# Mutating a minibinder against a Cu(I)-responsive regulator

A protein surface that mixes charged and aromatic side chains poses an awkward problem. A binder has to displace water to cover the rings, yet any charge it buries along the way needs a new partner. This site on a bacterial Cu(I)-responsive transcriptional regulator is such a surface, with arginines and a lysine set among tyrosines, isoleucines and small polar residues.

The target sequence: MSETSLTIGELAARTGVPAKTIRYYESIGLLPAPERSRNGYRRYAEGAVAVLVFVRRSRSLGFSIDEVEELLQLWRDKGRASREVRDIAKGHIAAIEQKVAELESIRRTLAHLVDRCHGDDRPDCPILDGLTEGLDELGAPEGAPSRKKGRRP

The starting binder, 90 residues long: HLSDDQKQKLFEEAADVLDALLQEVVDSFRKRKAAGDPGAKEKGMALLAAKAAEFQPRIEEVARIDGEVGARVAQFLENQSLDVMAELNQ

In silico complex, binder last:
């Protein structure tokens, strides 16, 4: 009868995590299976709110499911030294920094291609050529040829 | 070979299909109960079994794509059936 017993709809509203995503996290073990009332209704403890907010935030930052599970275990392990938590977090920061560097490389390439694109009615635009490079192996639409030569800024 | 996001999407698409099937059970039960049908629970249970059977090929399809996700969808069916049974027992 206390506020420590939530329906899946209440849990979704409290966390901003869609109910189907909550059920997925439950299925993979990131969220403990809920208790059922005497009438068989699924009930979540208040602690599930904090877990789901943590999972949602971690996933949005690019952590894999396995990494989130590791972080959850660290959060729950009150005997673990702060150095171990810090070292794991530093590894994830390094991975994030690497992804930022890759995105900056892409940004610089696009900026360079924009500088070379006249933005007029000409049929050739290096922006499209640069964006479509390598996509042929992924089943890119016919008529998107690779352009690898003959361009000068 | 599926990414975490691809596995999540595969599961959630199957879950949407199951939710629609099980909503038919809940809606049918509620209509019968409102009409005072003394067989509403038994008919609800029969319809639940039929909808679970209708969903089985979807579980098999998902399992061919990714066996782990297929097993999780099968467990999801079991869990959602318990939720529906709780409704039918009102």

The binder faced the target with its first and third helices. Each variant was made from the best design so far, called the template, and compared with it. All structures and effects came from computing and comparing predicted interfaces, with nothing measured.

## Leucine in place of Arg72

The variant with leucine in place of the binder's Arg72 showed a gain in predicted affinity. From the third helix, the arginine had rested against the target's Ser27 and Ile28 and hydrogen-bonded to the Ser27 backbone. Leucine gave up that bond but kept the packing. A compact hydrocarbon probably suited Ile28 better, and removing a positive charge may have helped against so basic a site. This variant became the template.

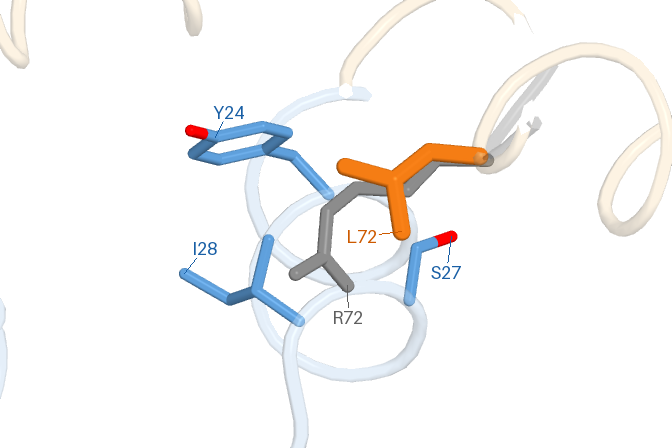
Leucine (orange) in place of Arg72 (gray), with the target's Tyr24, Ser27 and Ile28 (blue). Here and below, any dashes link polar atoms that lie close in one sampled model; some don't hold up in repeat predictions, and the text doesn't count them.

## Arginine in place of Glu12

With arginine in place of Glu12, modelled binding deteriorated sharply relative to the template. This first-helix glutamate had lain against the target's Lys20 and hydrogen-bonded to Thr21. The variant could not be placed on the target with confidence, so its contacts are unknown, although repulsion between arginine and Lys20 is a plausible cause. Glu12 stayed.

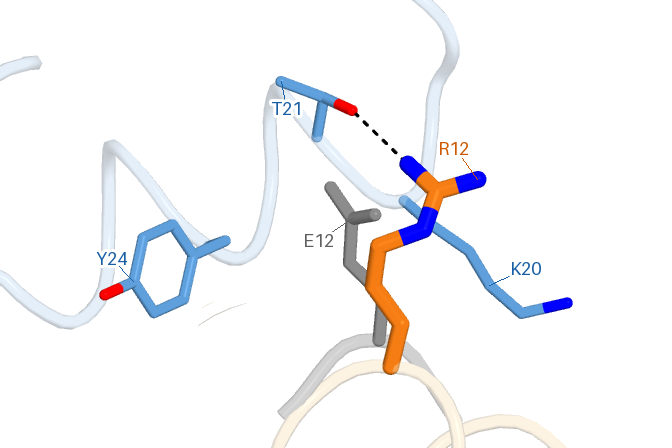
Arginine in place of Glu12, with the target's Lys20, Thr21 and Tyr24.

## Leucine in place of Gln8

Leucine in place of Gln8, in the first helix, was predicted to be detrimental to binding. Glutamine had leaned on the target's Tyr24, and leucine touched both Tyr24 and Thr21. The contacts alone do not explain the loss, but an amide may be a better neighbour for these hydroxyl-bearing residues. The mutation was dropped.

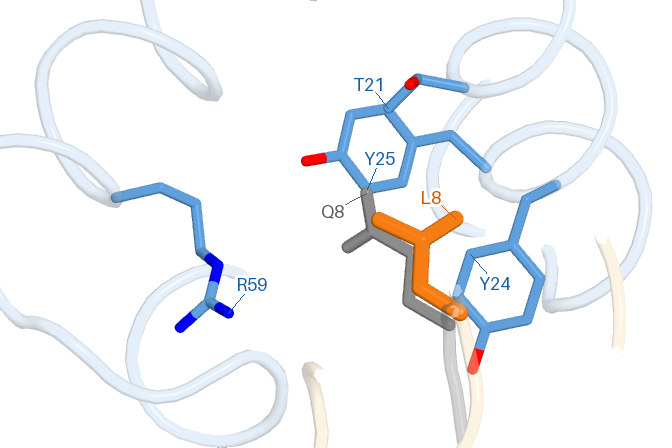
Leucine in place of Gln8, with the target's Thr21, Tyr24, Tyr25 and Arg59.

## Arginine in place of Asp27

The variant carrying arginine in place of the binder's Asp27 was expected to associate about as readily as the template. Neither side chain made lasting contact with the target from this spot on the first helix. Elsewhere, the binder's Gln90 traded a hydrogen bond to the target's Tyr41 for contact with Asn39. The charge reversal was tolerated, presumably because it lay outside the interface, but was not carried forward.

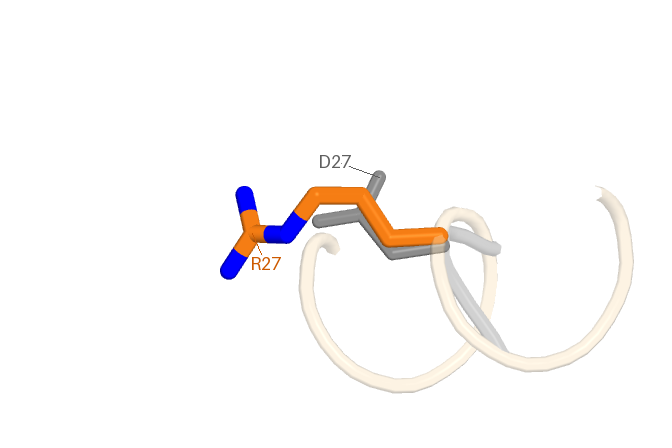
Arginine in place of Asp27, with no target residue near enough to draw.

## Glutamate in place of Gln56

For glutamate in place of Gln56, binding was expected to fall. This position lies on the second helix, and neither residue engaged the target consistently. The binder's Asp83 stopped packing against the target's Arg42, but the contacts offer no clear explanation for the outcome. The template kept its glutamine.

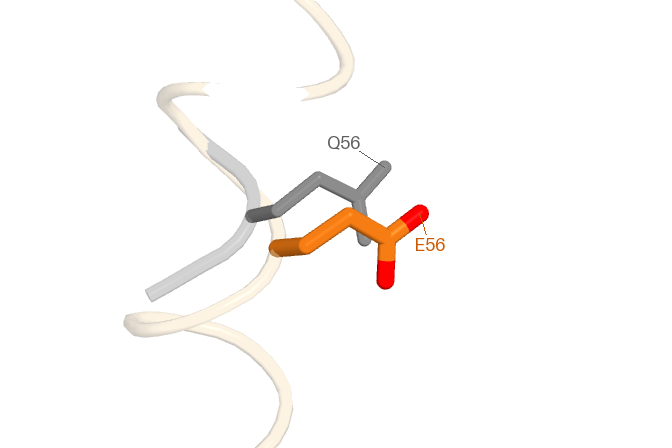
Glutamate in place of Gln56, with no target residue close enough to appear.

## Lysine in place of Asp19

Lysine in place of Asp19 brought a large loss in computed affinity. The aspartate, on the first helix, had formed a salt bridge with the target's Arg23. Lysine still touched Arg23, but now set one positive charge beside another, and the binder's Gln80 also lost its hydrogen bond to the target's Arg42. Turning attraction into repulsion probably did most of the damage. Asp19 was retained.

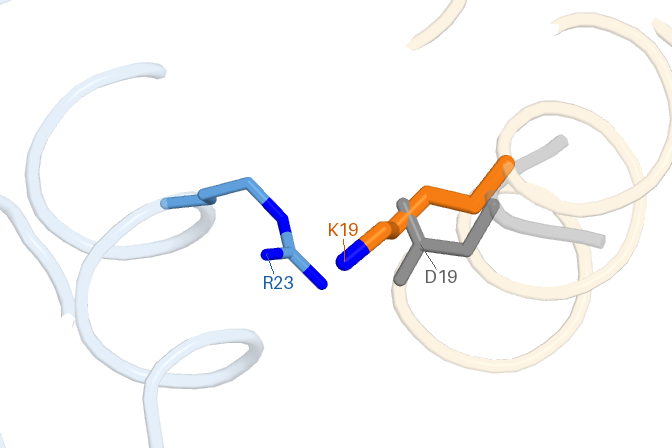
Lysine in place of Asp19, with the target's Arg23.

## Tyrosine in place of Phe11

Relative to the template, predicted binding weakened with tyrosine in place of Phe11. Either ring reached from the first helix to the target's Arg23, Tyr24 and Ser27, although the variant lost the packing between the binder's Asp83 and the target's Arg42. With the local partners unchanged, the reason is uncertain. The added hydroxyl may have been partly shielded from water without gaining a hydrogen bond. Phenylalanine stayed.

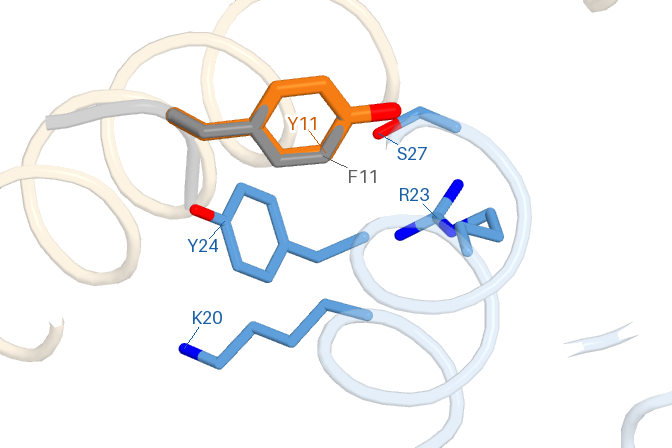
Tyrosine in place of Phe11, with the target's Lys20, Arg23, Tyr24 and Ser27.

## Arginine in place of Gln75

Arginine in place of Gln75, in the third helix, was predicted to be neutral for binding. Glutamine had only grazed the target's Ser27, and arginine found no stable partner, so there was apparently little to lose. The binder's Asp83 again lost its packing with the target's Arg42, which suggests that this change alone did not account for the earlier setbacks. The template was left as it was.

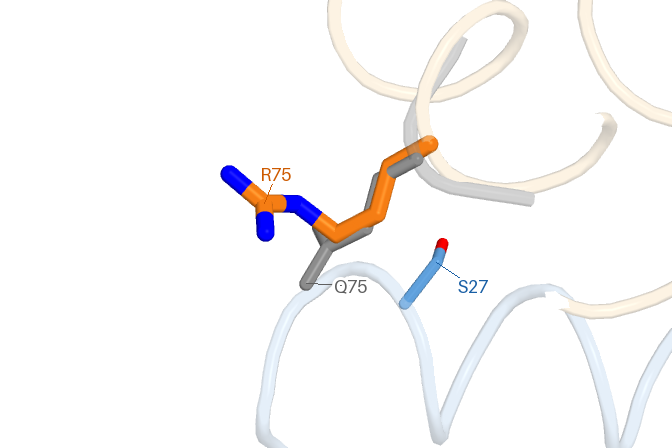
Arginine in place of Gln75, with the target's Ser27.

## Tyrosine in place of Lys7

With tyrosine in place of Lys7, binding was expected to fall steeply. The lysine, in the first helix, had merely brushed the target's Tyr24, yet the variant yielded no reliable bound arrangement. So faint a contact does not explain so large an effect, though a bulky ring might have crowded the edge of the interface. The mutation was discarded.

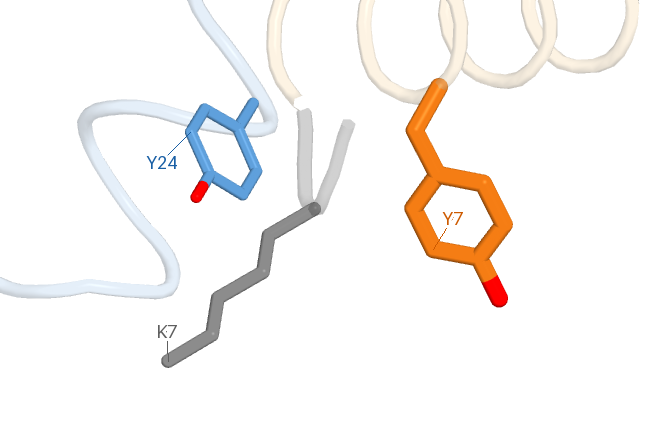
Tyrosine in place of Lys7, laid onto the template's pose, with the target's Tyr24.

## Leucine in place of Phe11

The variant with leucine in place of Phe11 suffered a large loss in predicted affinity. Where phenylalanine had spanned the target's Arg23, Tyr24 and Ser27, leucine reached only Tyr24. New contacts elsewhere did not compensate: the binder's Glu12 settled against the target's Thr21, and the binder's Gln80 touched and hydrogen-bonded to Arg23. Taken with the tyrosine result, this suggests that position 11 needed a broad, flat ring without a polar tip. Phe11 was kept.

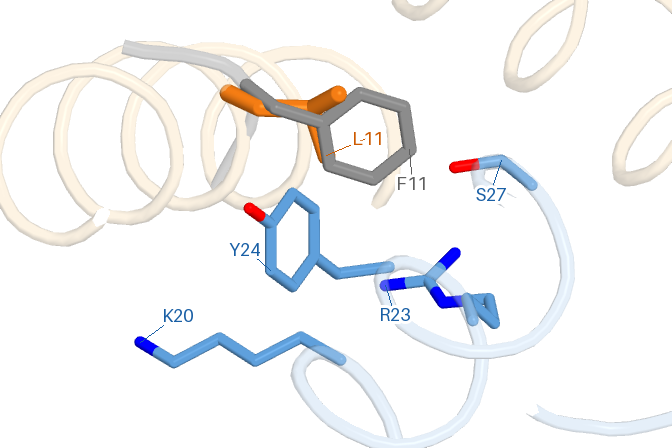
Leucine in place of Phe11, with the target's Lys20, Arg23, Tyr24 and Ser27.

## Proline in place of Asp4

Modelled binding deteriorated with proline in place of Asp4. At the start of the first helix, aspartate had nestled against the target's Ile65 and hydrogen-bonded to its backbone. Proline, whose side chain cannot form that bond, made only glancing contact with the target's Tyr24 and Asp66, and the binder's Phe11 came away from the target's Arg23. The aspartate probably helped to hold this end of the helix in position, and it remained in the template.

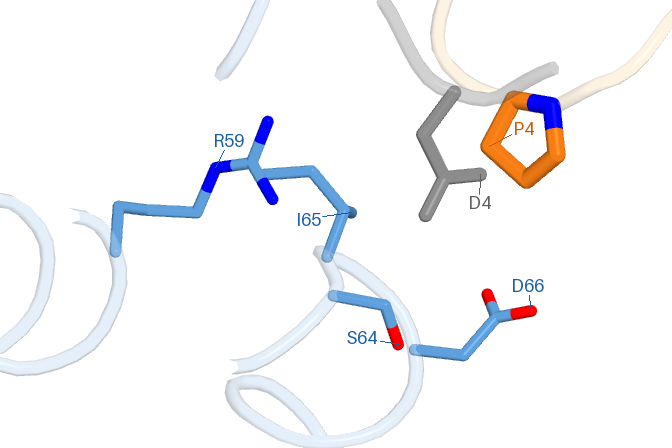
Proline in place of Asp4, with the target's Arg59, Ser64, Ile65 and Asp66.

## Tyrosine in place of Ala14

Tyrosine in place of Ala14 was predicted to make essentially no difference to binding. Although this position belongs to the first helix, neither the methyl group nor the much larger ring kept in touch with the target. The extra bulk apparently had nothing to engage, and it was not adopted.

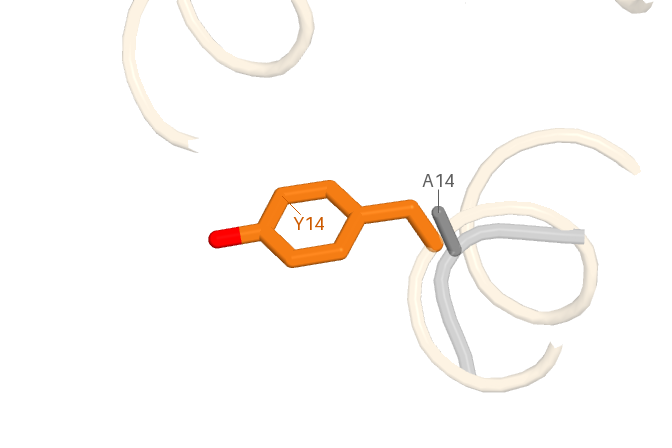
Tyrosine in place of Ala14, with no target residue within drawing range.

## Glutamate in place of Asp5

A binder with glutamate in place of Asp5 was computed to associate about as readily as the template. Both acids formed a salt bridge from the first helix to the target's Arg59, whose long, flexible side chain could presumably accommodate the extra methylene group. The template retained Asp5.

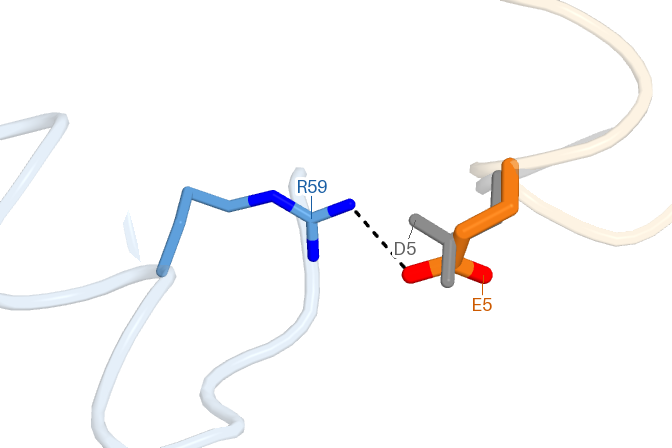
Glutamate in place of Asp5, with the target's Arg59.

## Aspartate in place of Phe76

For aspartate in place of Phe76, binding was expected to rise. The third-helix phenylalanine had lain against the target's Arg23, whereas aspartate formed a salt bridge with it. Neighbouring contacts shifted too: the binder's Glu12, Asp16 and Gln80 gained packing against the target's Thr21, Lys20 and Arg23 respectively, while the binder's Phe11 lost touch with the target's Ser27. Pairing with the arginine's charge seems to have been worth more here than covering it with a ring. This variant, which also carried Leu72, became the template.

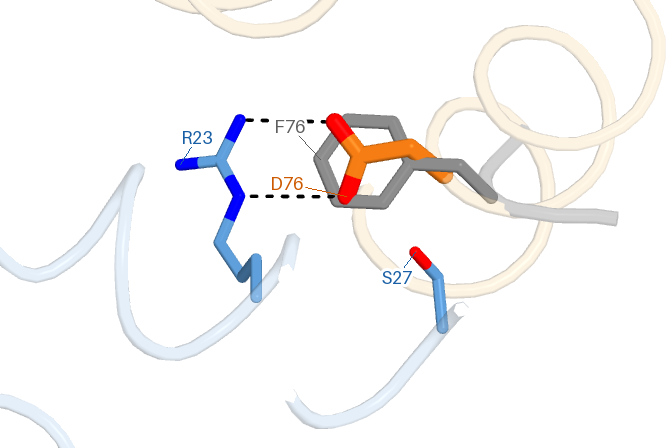
Aspartate in place of Phe76, with the target's Arg23 and Ser27.

## Tyrosine in place of Glu12

Tyrosine in place of Glu12 gave a loss in predicted affinity. Like glutamate, it lay against the target's Lys20 and Thr21 and hydrogen-bonded to Thr21, and the binder's Ala15 even gained contact with Lys20. What tyrosine lacked was a negative charge near that lysine. This may explain both mutations at position 12, since removing the charge hurt and reversing it hurt far more. Glu12 stayed.

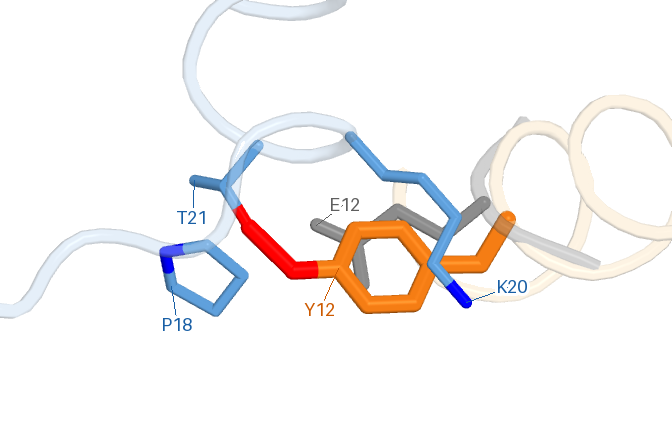
Tyrosine in place of Glu12, with the target's Pro18, Lys20 and Thr21.

## What this target wants from a binder

The best design overall carried leucine in place of Arg72 and aspartate in place of Phe76. It was predicted to bind far better than the starting design, through a confidently modelled interface.

Its sequence: HLSDDQKQKLFEEAADVLDALLQEVVDSFRKRKAAGDPGAKEKGMALLAAKAAEFQPRIEEVARIDGEVGALVAQDLENQSLDVMAELNQ

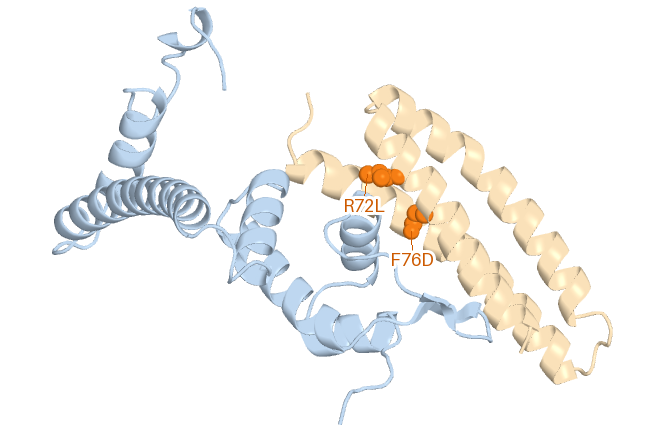
The final complex, with the target in pale blue, the binder in pale orange, and the binder's Leu72 and Asp76 side chains as orange spheres.

The predictions favored acidic side chains opposite the target's basic ones. On the binder's first helix, Asp5, Asp16 and Asp19 paired with the target's Arg59, Lys20 and Arg23 respectively, and glutamate served about equally well at position 5. On the third, Asp76 paired with the target's Arg23, and Asp83 with its Arg36 and Arg42. Hydrogen-bonding acids were also preferred at binder positions 4 and 12, facing the target's Ile65 backbone and Thr21.

Among these charges, the predictions favored phenylalanine at binder position 11 over the target's Arg23 and Tyr24, glutamine at 8 beside Tyr24, and leucine at 72 against Ser27 and Ile28. The binder's Asn79, Gln80, Leu82, Ala86, Glu87 and Gln90 extended the interface across the target's strands, though like Asp16 and Asp83 they were never varied.

The changes to avoid, according to the predictions, were positive charges at binder positions 12 and 19, leucine or tyrosine at 11, tyrosine at 7 or 12, leucine at 8 and proline at 4. Mutations at positions with little or no target contact brought no predicted gain, and those at Lys7 and Gln56 showed that they could still carry a cost.